# Minibinder variants against a Sporosarcina Pleckstrin homology domain-containing protein

The target was a bacterial Pleckstrin homology domain-containing protein from Sporosarcina, possibly a single domain of it.

Target sequence: MNGPKEELISSLAFYKVERSVEWFEQKQQHSVHVIQLFGAKICTPSHTFALSHVHDVSYRPFSNGNGLFYLHTNQGLFTFEVKTDPTHFMTAYRKLRGDFFPL

Starting binder: GELSIPELAAAALRKLRRARRLQRRYGKRPEDVEFFRVHSAQFRGFVREALENGDERAAEAALEEARWLYHVFLRRKLAQ

Structure prediction before any mutation:
């Protein structure tokens, strides 16, 4: 982390189901990835969003303690399966966000 | 609630229609129209995935997006 813009402020683990073919059968495996919040951007494995392009974040818990975390962006909604409460990440995001608040 | 996937999709569609009414009245700037277009296109993809593949996560995403769009344009109404 170099300087305020590159300092990692918060991170949130999310999980993906991955499929592979071994010995003529299909297997499902889960991999762990992170969403990273920096001072001016949010990074996922597939995208880097300028913070101004992320309009909001939201979370829908399931009864089993897992849930879906959402990024609402200028490119649409991105959905991430999480196994922990993302309130720490959401709180950090909202402290950094400007005066636009669509909810 | 324990709504079935068709029930979740129906609820999402009802909420999107309400969001569209608000957008038509209070979100007339070109950037608002484009914003609604992008998110409603993704909404339709979630509904399709939910109904064709029995994907409850897609149904929940559709409902979330419709609720969020509704609140975006409700805030525009309240700010006037």
């Amino acid at each position: 982390m170099n300087g305020p813009k590159e300092e990692l402020i918060s991170s949130l683990a999310f999980y993906k189901v991955e499929r592979s073919v071994e010995w003529f059968e299909q297997k499902q495996q889960h991999s762990v990835h992170v969403i990273q919040l920096f001072g001016a951007k949010i990074c996922t494995p597939s995208h880097t969003f300028a913070l101004s392009h992320v309009h909001d974040v939201s979370y829908r818990p399931f009864s089993n303690g897992n849930g879906l975390f959402y990024l609402h962006t200028n490119q649409g909604l991105f959905t991430f399966e999480v196994k922990t409460d993302p309130t720490h990440f959401m709180t950090a995001y909202r402290k950094l966000r400007g005066d636009f608040f669509p909810l | 609630g324990e709504l079935s996937i068709p029930e979740l999709a129906a609820a999402a569609l009802r909420k999107l229609r309400r969001a569209r009414r608000l957008q038509r009245r209070y979100g007339k700037r070109p950037e608002d129209v484009e914003f609604f277009r992008v998110h409603s296109a993704q909404f339709r993809g979630f509904v399709r995935e939910a109904l064709e593949n029995g994907d409850e996560r897609a149904a929940e995403a559709a409902l979330e997006e419709a609720r969020w769009l509704y609140h975006v344009f409700l805030r525009r109404k309240l700010a006037q």

Nothing was measured in the laboratory: all structures and outcomes here are computed predictions.

## Binder helix 3 and the target's strands

The first candidate, E60Q+R76H, had lower predicted affinity than the starting design, which remained the current lead. On binder helix 3, Glu60 had formed a salt bridge with target Arg60 and rested against target Leu68, while binder Arg76 had no lasting partner. Glutamine kept glutamate's size without its charge, but the candidate could not be placed reliably, so the cause remained open.

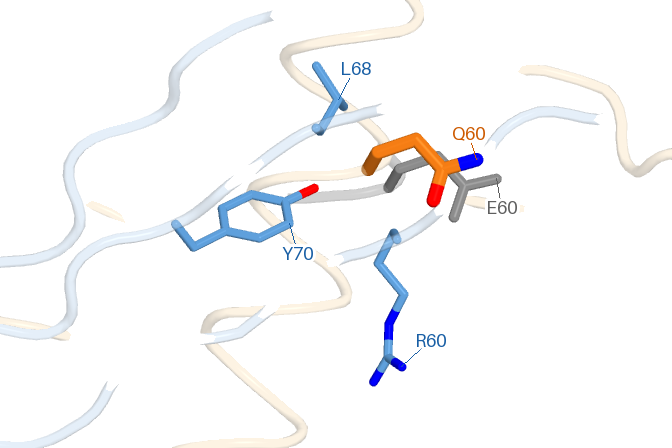
E60Q near target Arg60, Leu68 and Tyr70, with the old side chain gray, the new one orange and target residues blue. Each close-up shows one of several predicted models, with close polar atoms joined by dashes; the text goes by what most predictions agree on, which may be fewer bonds.

Predicted affinity also fell with R57M+E64D+R75D. In the lead's helix 3, Arg57 paired with target Glu81, Arg75 lay against target Phe101, and Glu64 hydrogen-bonded to target Ser58 while touching Tyr70 and His72. No dependable binding mode emerged. The shorter aspartate may not have reached Ser58, although losing either arginine could also have mattered.

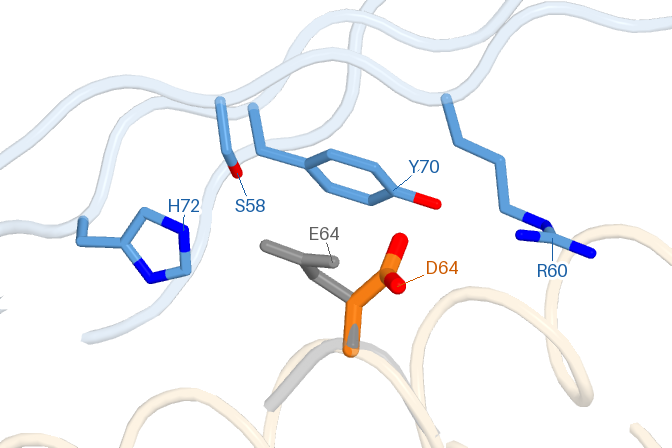
E64D, laid onto the earlier pose, with target Ser58, Arg60, Tyr70 and His72.

## Both helices around target Leu77

F35N+V38H+A61H lowered predicted affinity and left the binder's position uncertain. Binder Phe35, on helix 2, had leaned on target His55. Binder Val38 had only grazed the target's Asn74–Gly76 loop, and binder Ala61 had sat just within reach of target Tyr70, Leu77 and Thr79. Histidine may have been too bulky in place of that alanine, but its effect was not isolated.

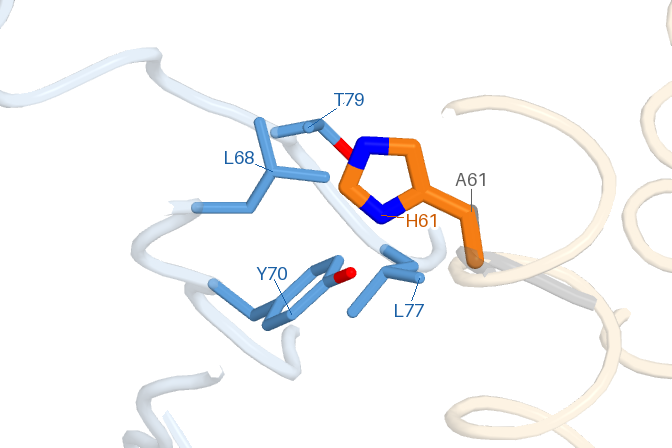
A61H, overlaid on the earlier pose, with target Tyr70, Leu77 and Thr79.

With E64S+E65I+V72M, all on helix 3, predicted affinity was lower. Binder Glu65 had rested on target Leu77, and binder Val72 had made no consistent contact. The new contacts could not be trusted, but serine was probably too short to reproduce the lead's Glu64 contacts with target Ser58, Tyr70 and His72.

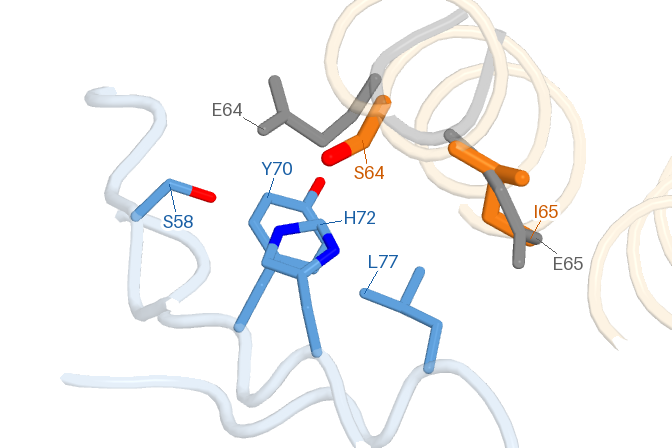
E64S+E65I with target Ser58, Tyr70, His72 and Leu77.

The helix 2 pair Q42R+F46L made predicted affinity fall. Binder Gln42 had lain along target Gly76 and Leu77, hydrogen-bonding to the backbone of Leu77, a residue that binder Phe46 also touched. A longer, charged side chain and the loss of a ring may have spoiled this fit, though there was no reliable complex to show it.

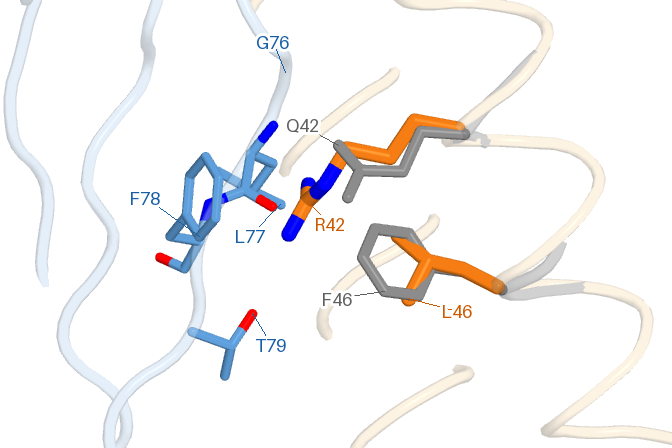
Q42R+F46L, laid onto the earlier pose, beside target Gly76, Leu77 and Thr79.

## Helix 3 from target Arg60 to the target's tail

Predicted affinity was lower for E60H+R67K+R75H, which found no clear placement. The substitutions removed the binder's acidic partner for target Arg60 and the arginine that lay against target Phe101. Lysine at binder position 67 also preserved a positive charge that had sat close to target Arg60, so any repulsion there probably persisted.

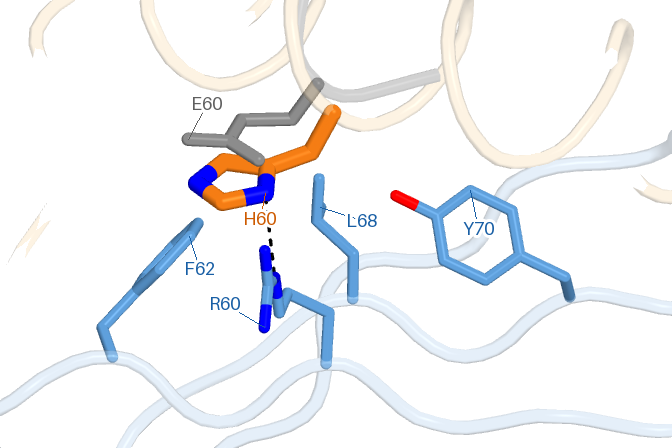
E60H with target Arg60, Phe62, Leu68 and Tyr70.

A61Q+H71Y+R75L likewise lowered predicted affinity, leaving the starting design as the current lead. Binder His71 had no regular partner, whereas binder Arg75 had touched target Phe101. Glutamine, like histidine earlier, may have crowded the space between binder position 61 and the target's strands, but the modelled arrangement was too doubtful to confirm this.

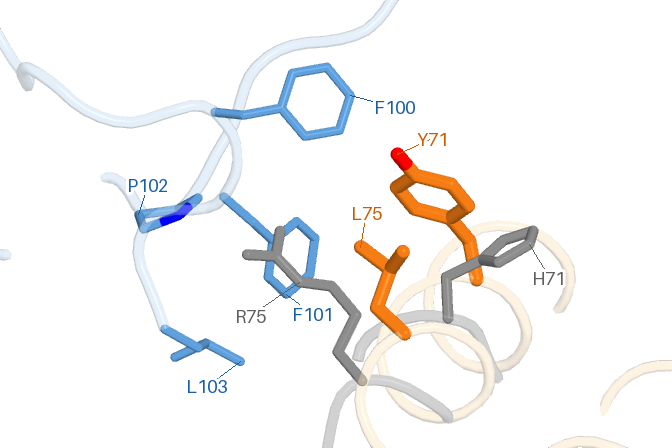
H71Y+R75L with target Phe100, Phe101, Pro102 and Leu103.

With E60F alone, predicted affinity rose, and this candidate became the current lead. Binder Phe60 gave up the salt bridge but lay against target Arg60, kept the contact with Leu68 and reached Phe62. An aromatic ring can cover both hydrophobic side chains and the flat face of an arginine, which apparently suited this patch better than a charge pair.

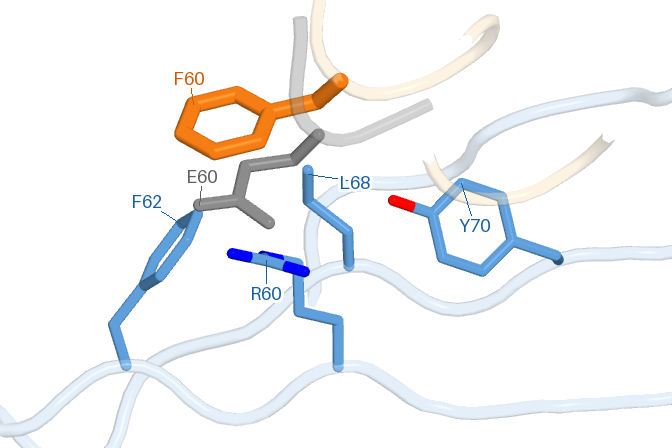
E60F with target Arg60, Phe62, Leu68 and Tyr70.

Adding Q42S+R67S raised predicted affinity sharply, and both substitutions were carried forward. Binder Ser42 kept the hydrogen bond to the target's Leu77 backbone but lost contact with Gly76. Binder Ser67 made no steady contact, yet it removed the positive charge beside target Arg60. Elsewhere, binder Val38, Phe46 and Arg57 gained contacts with target Gln75, Thr79 and Leu68, respectively. Relief of repulsion was a plausible cause, although neither substitution was tested alone.

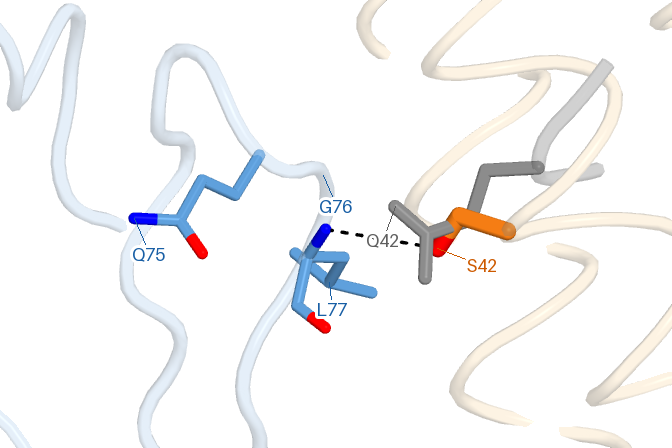
Q42S beside target Gln75, Gly76 and Leu77.

H39Q+L63F+E64N gave far lower predicted affinity than this new lead, with no trustworthy binding mode. Binder His39 had hydrogen-bonded to the backbone of target Thr73 and touched Gly76, while binder Leu63 had only brushed target Arg60. Asparagine is shorter than glutamate and neutral, so it may have failed to hold target Ser58, Tyr70, His72 and Leu77 as binder Glu64 had.

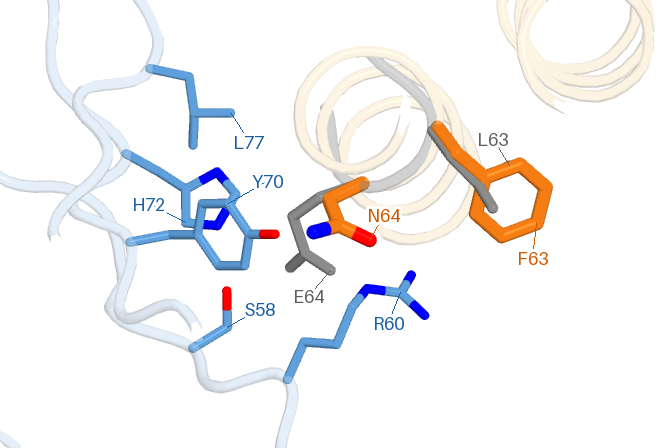
L63F+E64N, overlaid on the earlier pose, with target Ser58, Arg60, Tyr70 and His72.

Predicted affinity fell steeply with L63Q+E64G, and the binder's placement became uncertain. Glycine left no side chain to meet target Ser58 or the neighbouring rings, and it also tends to destabilize helices. Because binder Leu63 had been peripheral, the loss of Glu64 was the likelier cause.

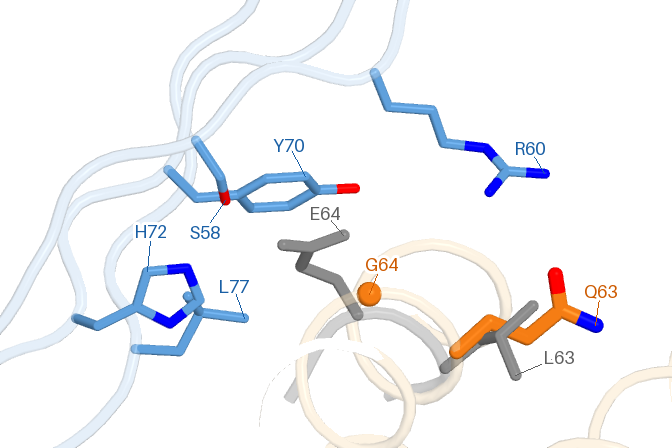
L63Q+E64G with target Ser58, Arg60, Tyr70 and His72.

## The target's strand face and adjoining loop

For F46M+E65S+W68F, predicted affinity was lower. Binder Phe68 still covered target His55, Asp56 and His72, but lacked the ring NH that had let tryptophan hydrogen-bond to Asp56. Binder Met46 kept target Leu77 and lost Thr79. Binder Ser65 hardly reached Leu77, and the hydrogen bonds from binder positions 65 and 42 to that residue's backbone both disappeared. Any of these losses could have contributed.

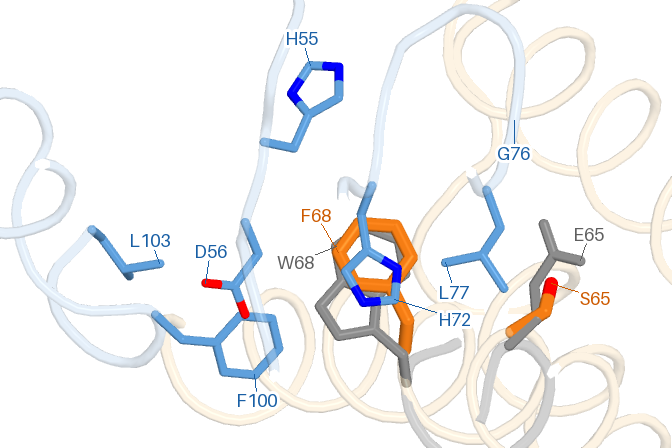
E65S+W68F with target His55, Asp56, His72 and Leu77.

V38L+H39Q+F46L, all on helix 2, caused a large fall in predicted affinity. Binder Gln39 preserved the bond to the target's Thr73 backbone but left Gly76, binder Leu38 lost target Gln75, and binder Leu46 only skimmed target Leu77. Binder Phe35, Arg57 and Phe60 also parted from target Leu103, Leu68 and Phe62, respectively, suggesting that poorer packing here loosened the wider interface.

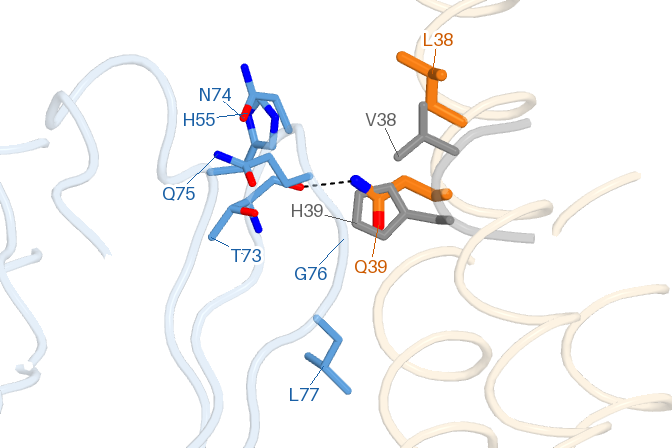
V38L+H39Q beside target Thr73, Asn74, Gln75 and Gly76.

Predicted affinity was much lower with R29L+L63Y+E64L, whose bound geometry was unresolved. Binder Arg29, in a loop, and Leu63 had been marginal neighbours of target Leu103 and Arg60. Leucine at binder position 64 offered hydrophobic bulk but could not hydrogen-bond to target Ser58, which suggested that this site needed a polar tip.

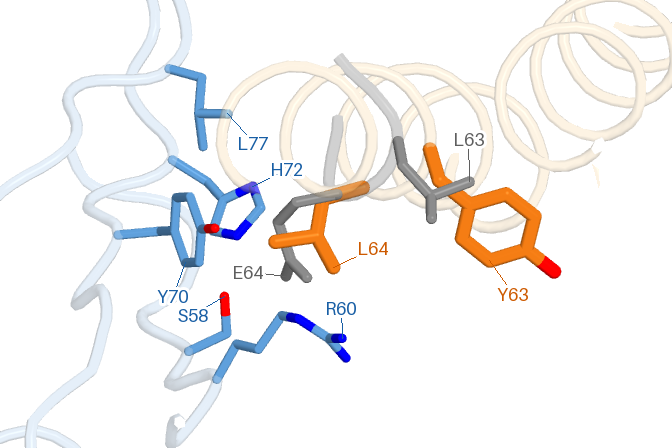
L63Y+E64L with target Ser58, Arg60, Tyr70 and His72.

## Binder position 57 and target Glu81

F46Q+R57Y+E65W sent predicted affinity far below the current lead's. Binder Arg57 had bridged to target Glu81 and touched Leu68, binder Phe46 had covered target Leu77 and Thr79, and binder Glu65 had bonded to the Leu77 backbone. With all three altered and no credible complex, the fall could not be assigned to one substitution.

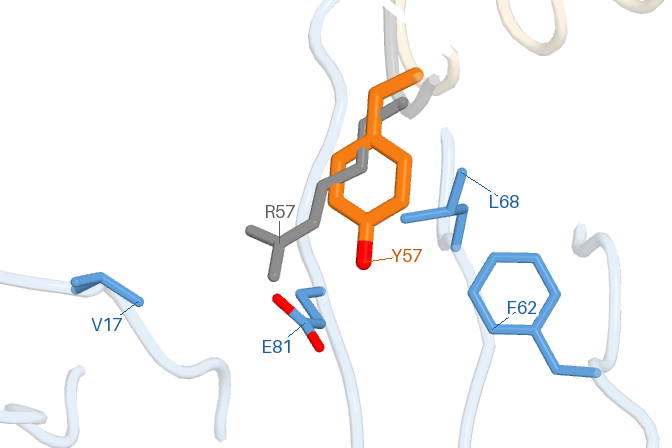
R57Y with target Val17, Phe62, Leu68 and Glu81.

With H39R+R57L, predicted affinity again fell heavily. Leucine could not form a salt bridge with target Glu81, and arginine put a long, charged side chain where binder His39 had fitted against target Thr73 and Gly76. Crowding at that loop was possible, but the binder's position was too uncertain to tell.

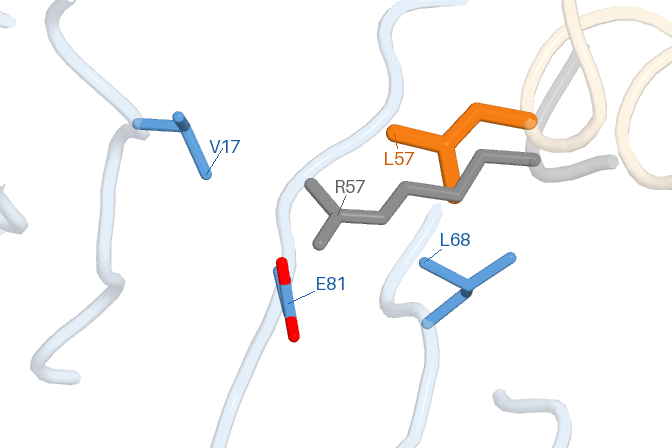
R57L with target Val17, Leu68 and Glu81.

Predicted affinity was higher for F35L+S42Q+R57I, which became the current lead. Binder Ile57 rested against target Glu81 without a salt bridge, and binder Leu35 only grazed target His55. The restored binder Gln42 lay along target Gly76 and Leu77 and kept the backbone hydrogen bond. Binder Glu64 gained a salt bridge with target Arg60, while binder Phe46 lost target Thr79 and binder Glu65 lost its backbone bond to Leu77. The gains apparently outweighed the losses, but no single substitution could be credited.

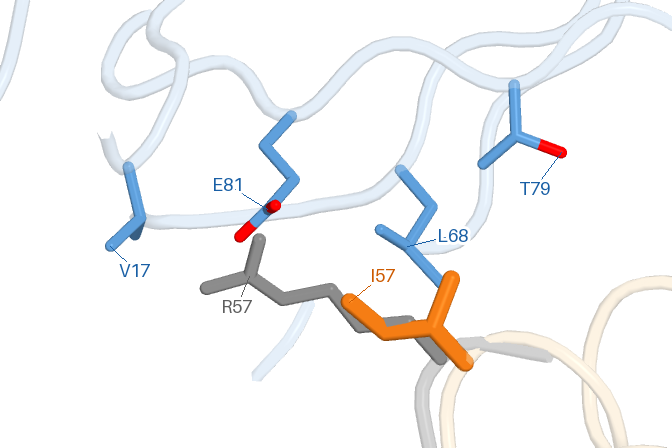
R57I with target Val17, Leu68, Thr79 and Glu81.

## Hydrogen bonds at target Ser58 and Thr73

Q42S+E64L+R75M lowered predicted affinity greatly and yielded no reliable complex. Serine at binder position 42 had been present in an earlier lead, and binder Arg75 had only brushed target Leu103. Suspicion therefore fell on binder Leu64, which could supply neither the hydrogen bond to target Ser58 nor the salt bridge to target Arg60.

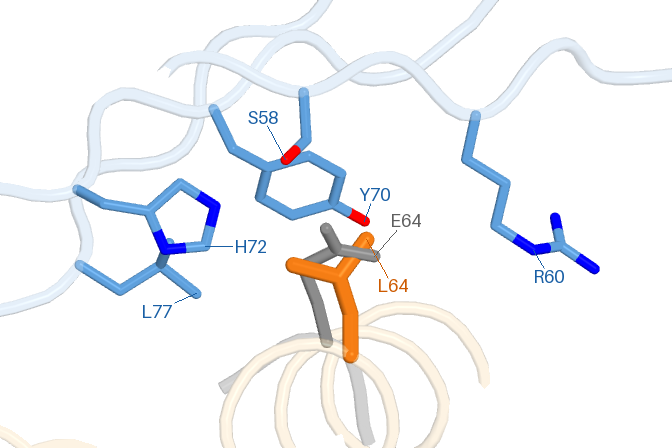
E64L with target Ser58, Arg60, Tyr70 and His72.

H39T+L63W left predicted affinity about the same and was not carried forward. Binder Thr39 lost the bond to the target's Thr73 backbone and scarcely reached Gly76, while binder Trp63 stayed at the fringe of target Arg60. Binder Glu64 lost its salt bridge, and binder Arg75 settled against target Leu103. Either the lost interactions mattered little or the new contact offset them.

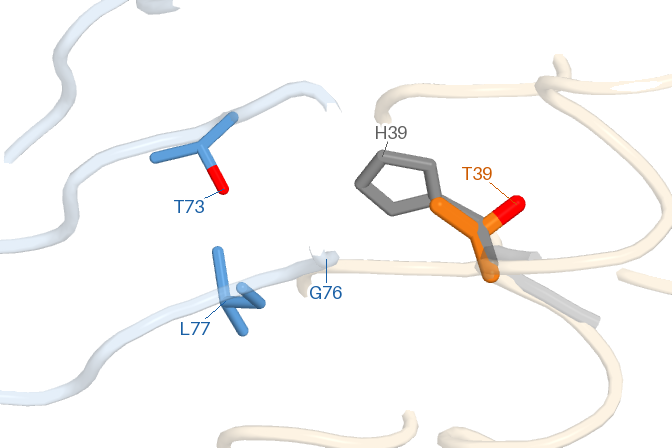
H39T beside target Thr73, Gly76 and Leu77.

## The whole interface

The best design carried F35L+R57I+E60F+R67S relative to the start, with far higher predicted affinity and a confidently modelled interface.

Final binder: GELSIPELAAAALRKLRRARRLQRRYGKRPEDVELFRVHSAQFRGFVREALENGDEIAAFAALEEASWLYHVFLRRKLAQ

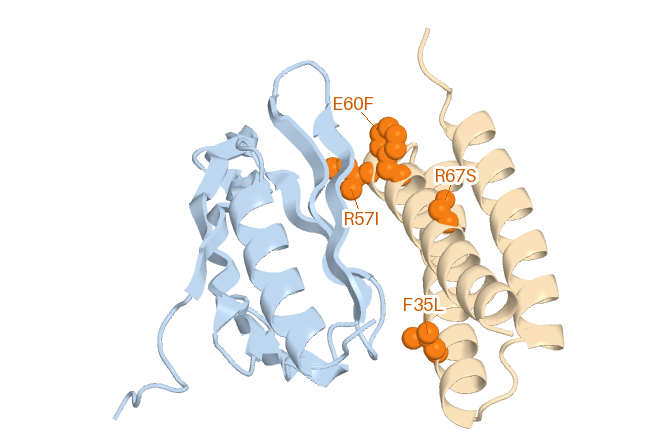
The final complex, with the target pale blue, the binder pale orange and side chains that differ from the start as orange spheres.

On binder helix 3, the predictions favored phenylalanine at 60 against target Arg60, Phe62 and Leu68, the only gain traced to a single substitution. They also favored glutamate at 64, long and polar enough to reach target Ser58 while touching Tyr70 and His72. Every candidate replacing it had lower predicted affinity, though each carried other changes. Grouped substitutions further supported tryptophan at 68 for target Asp56, glutamate at 65 beside target Leu77, a small residue at 61 and an uncharged one at 67.

On binder helix 2, the predictions favored glutamine or serine at 42 to bond with the target's Leu77 backbone, phenylalanine at 46 to cover that residue, and valine at 38 beside target Gln75. The hydrogen bond from binder His39 and the salt bridge from binder Arg57 appeared dispensable in some combinations. The predictions argued against shortening or neutralizing binder Glu64, thinning the packing around target Leu77, and placing positive charge next to target Arg60.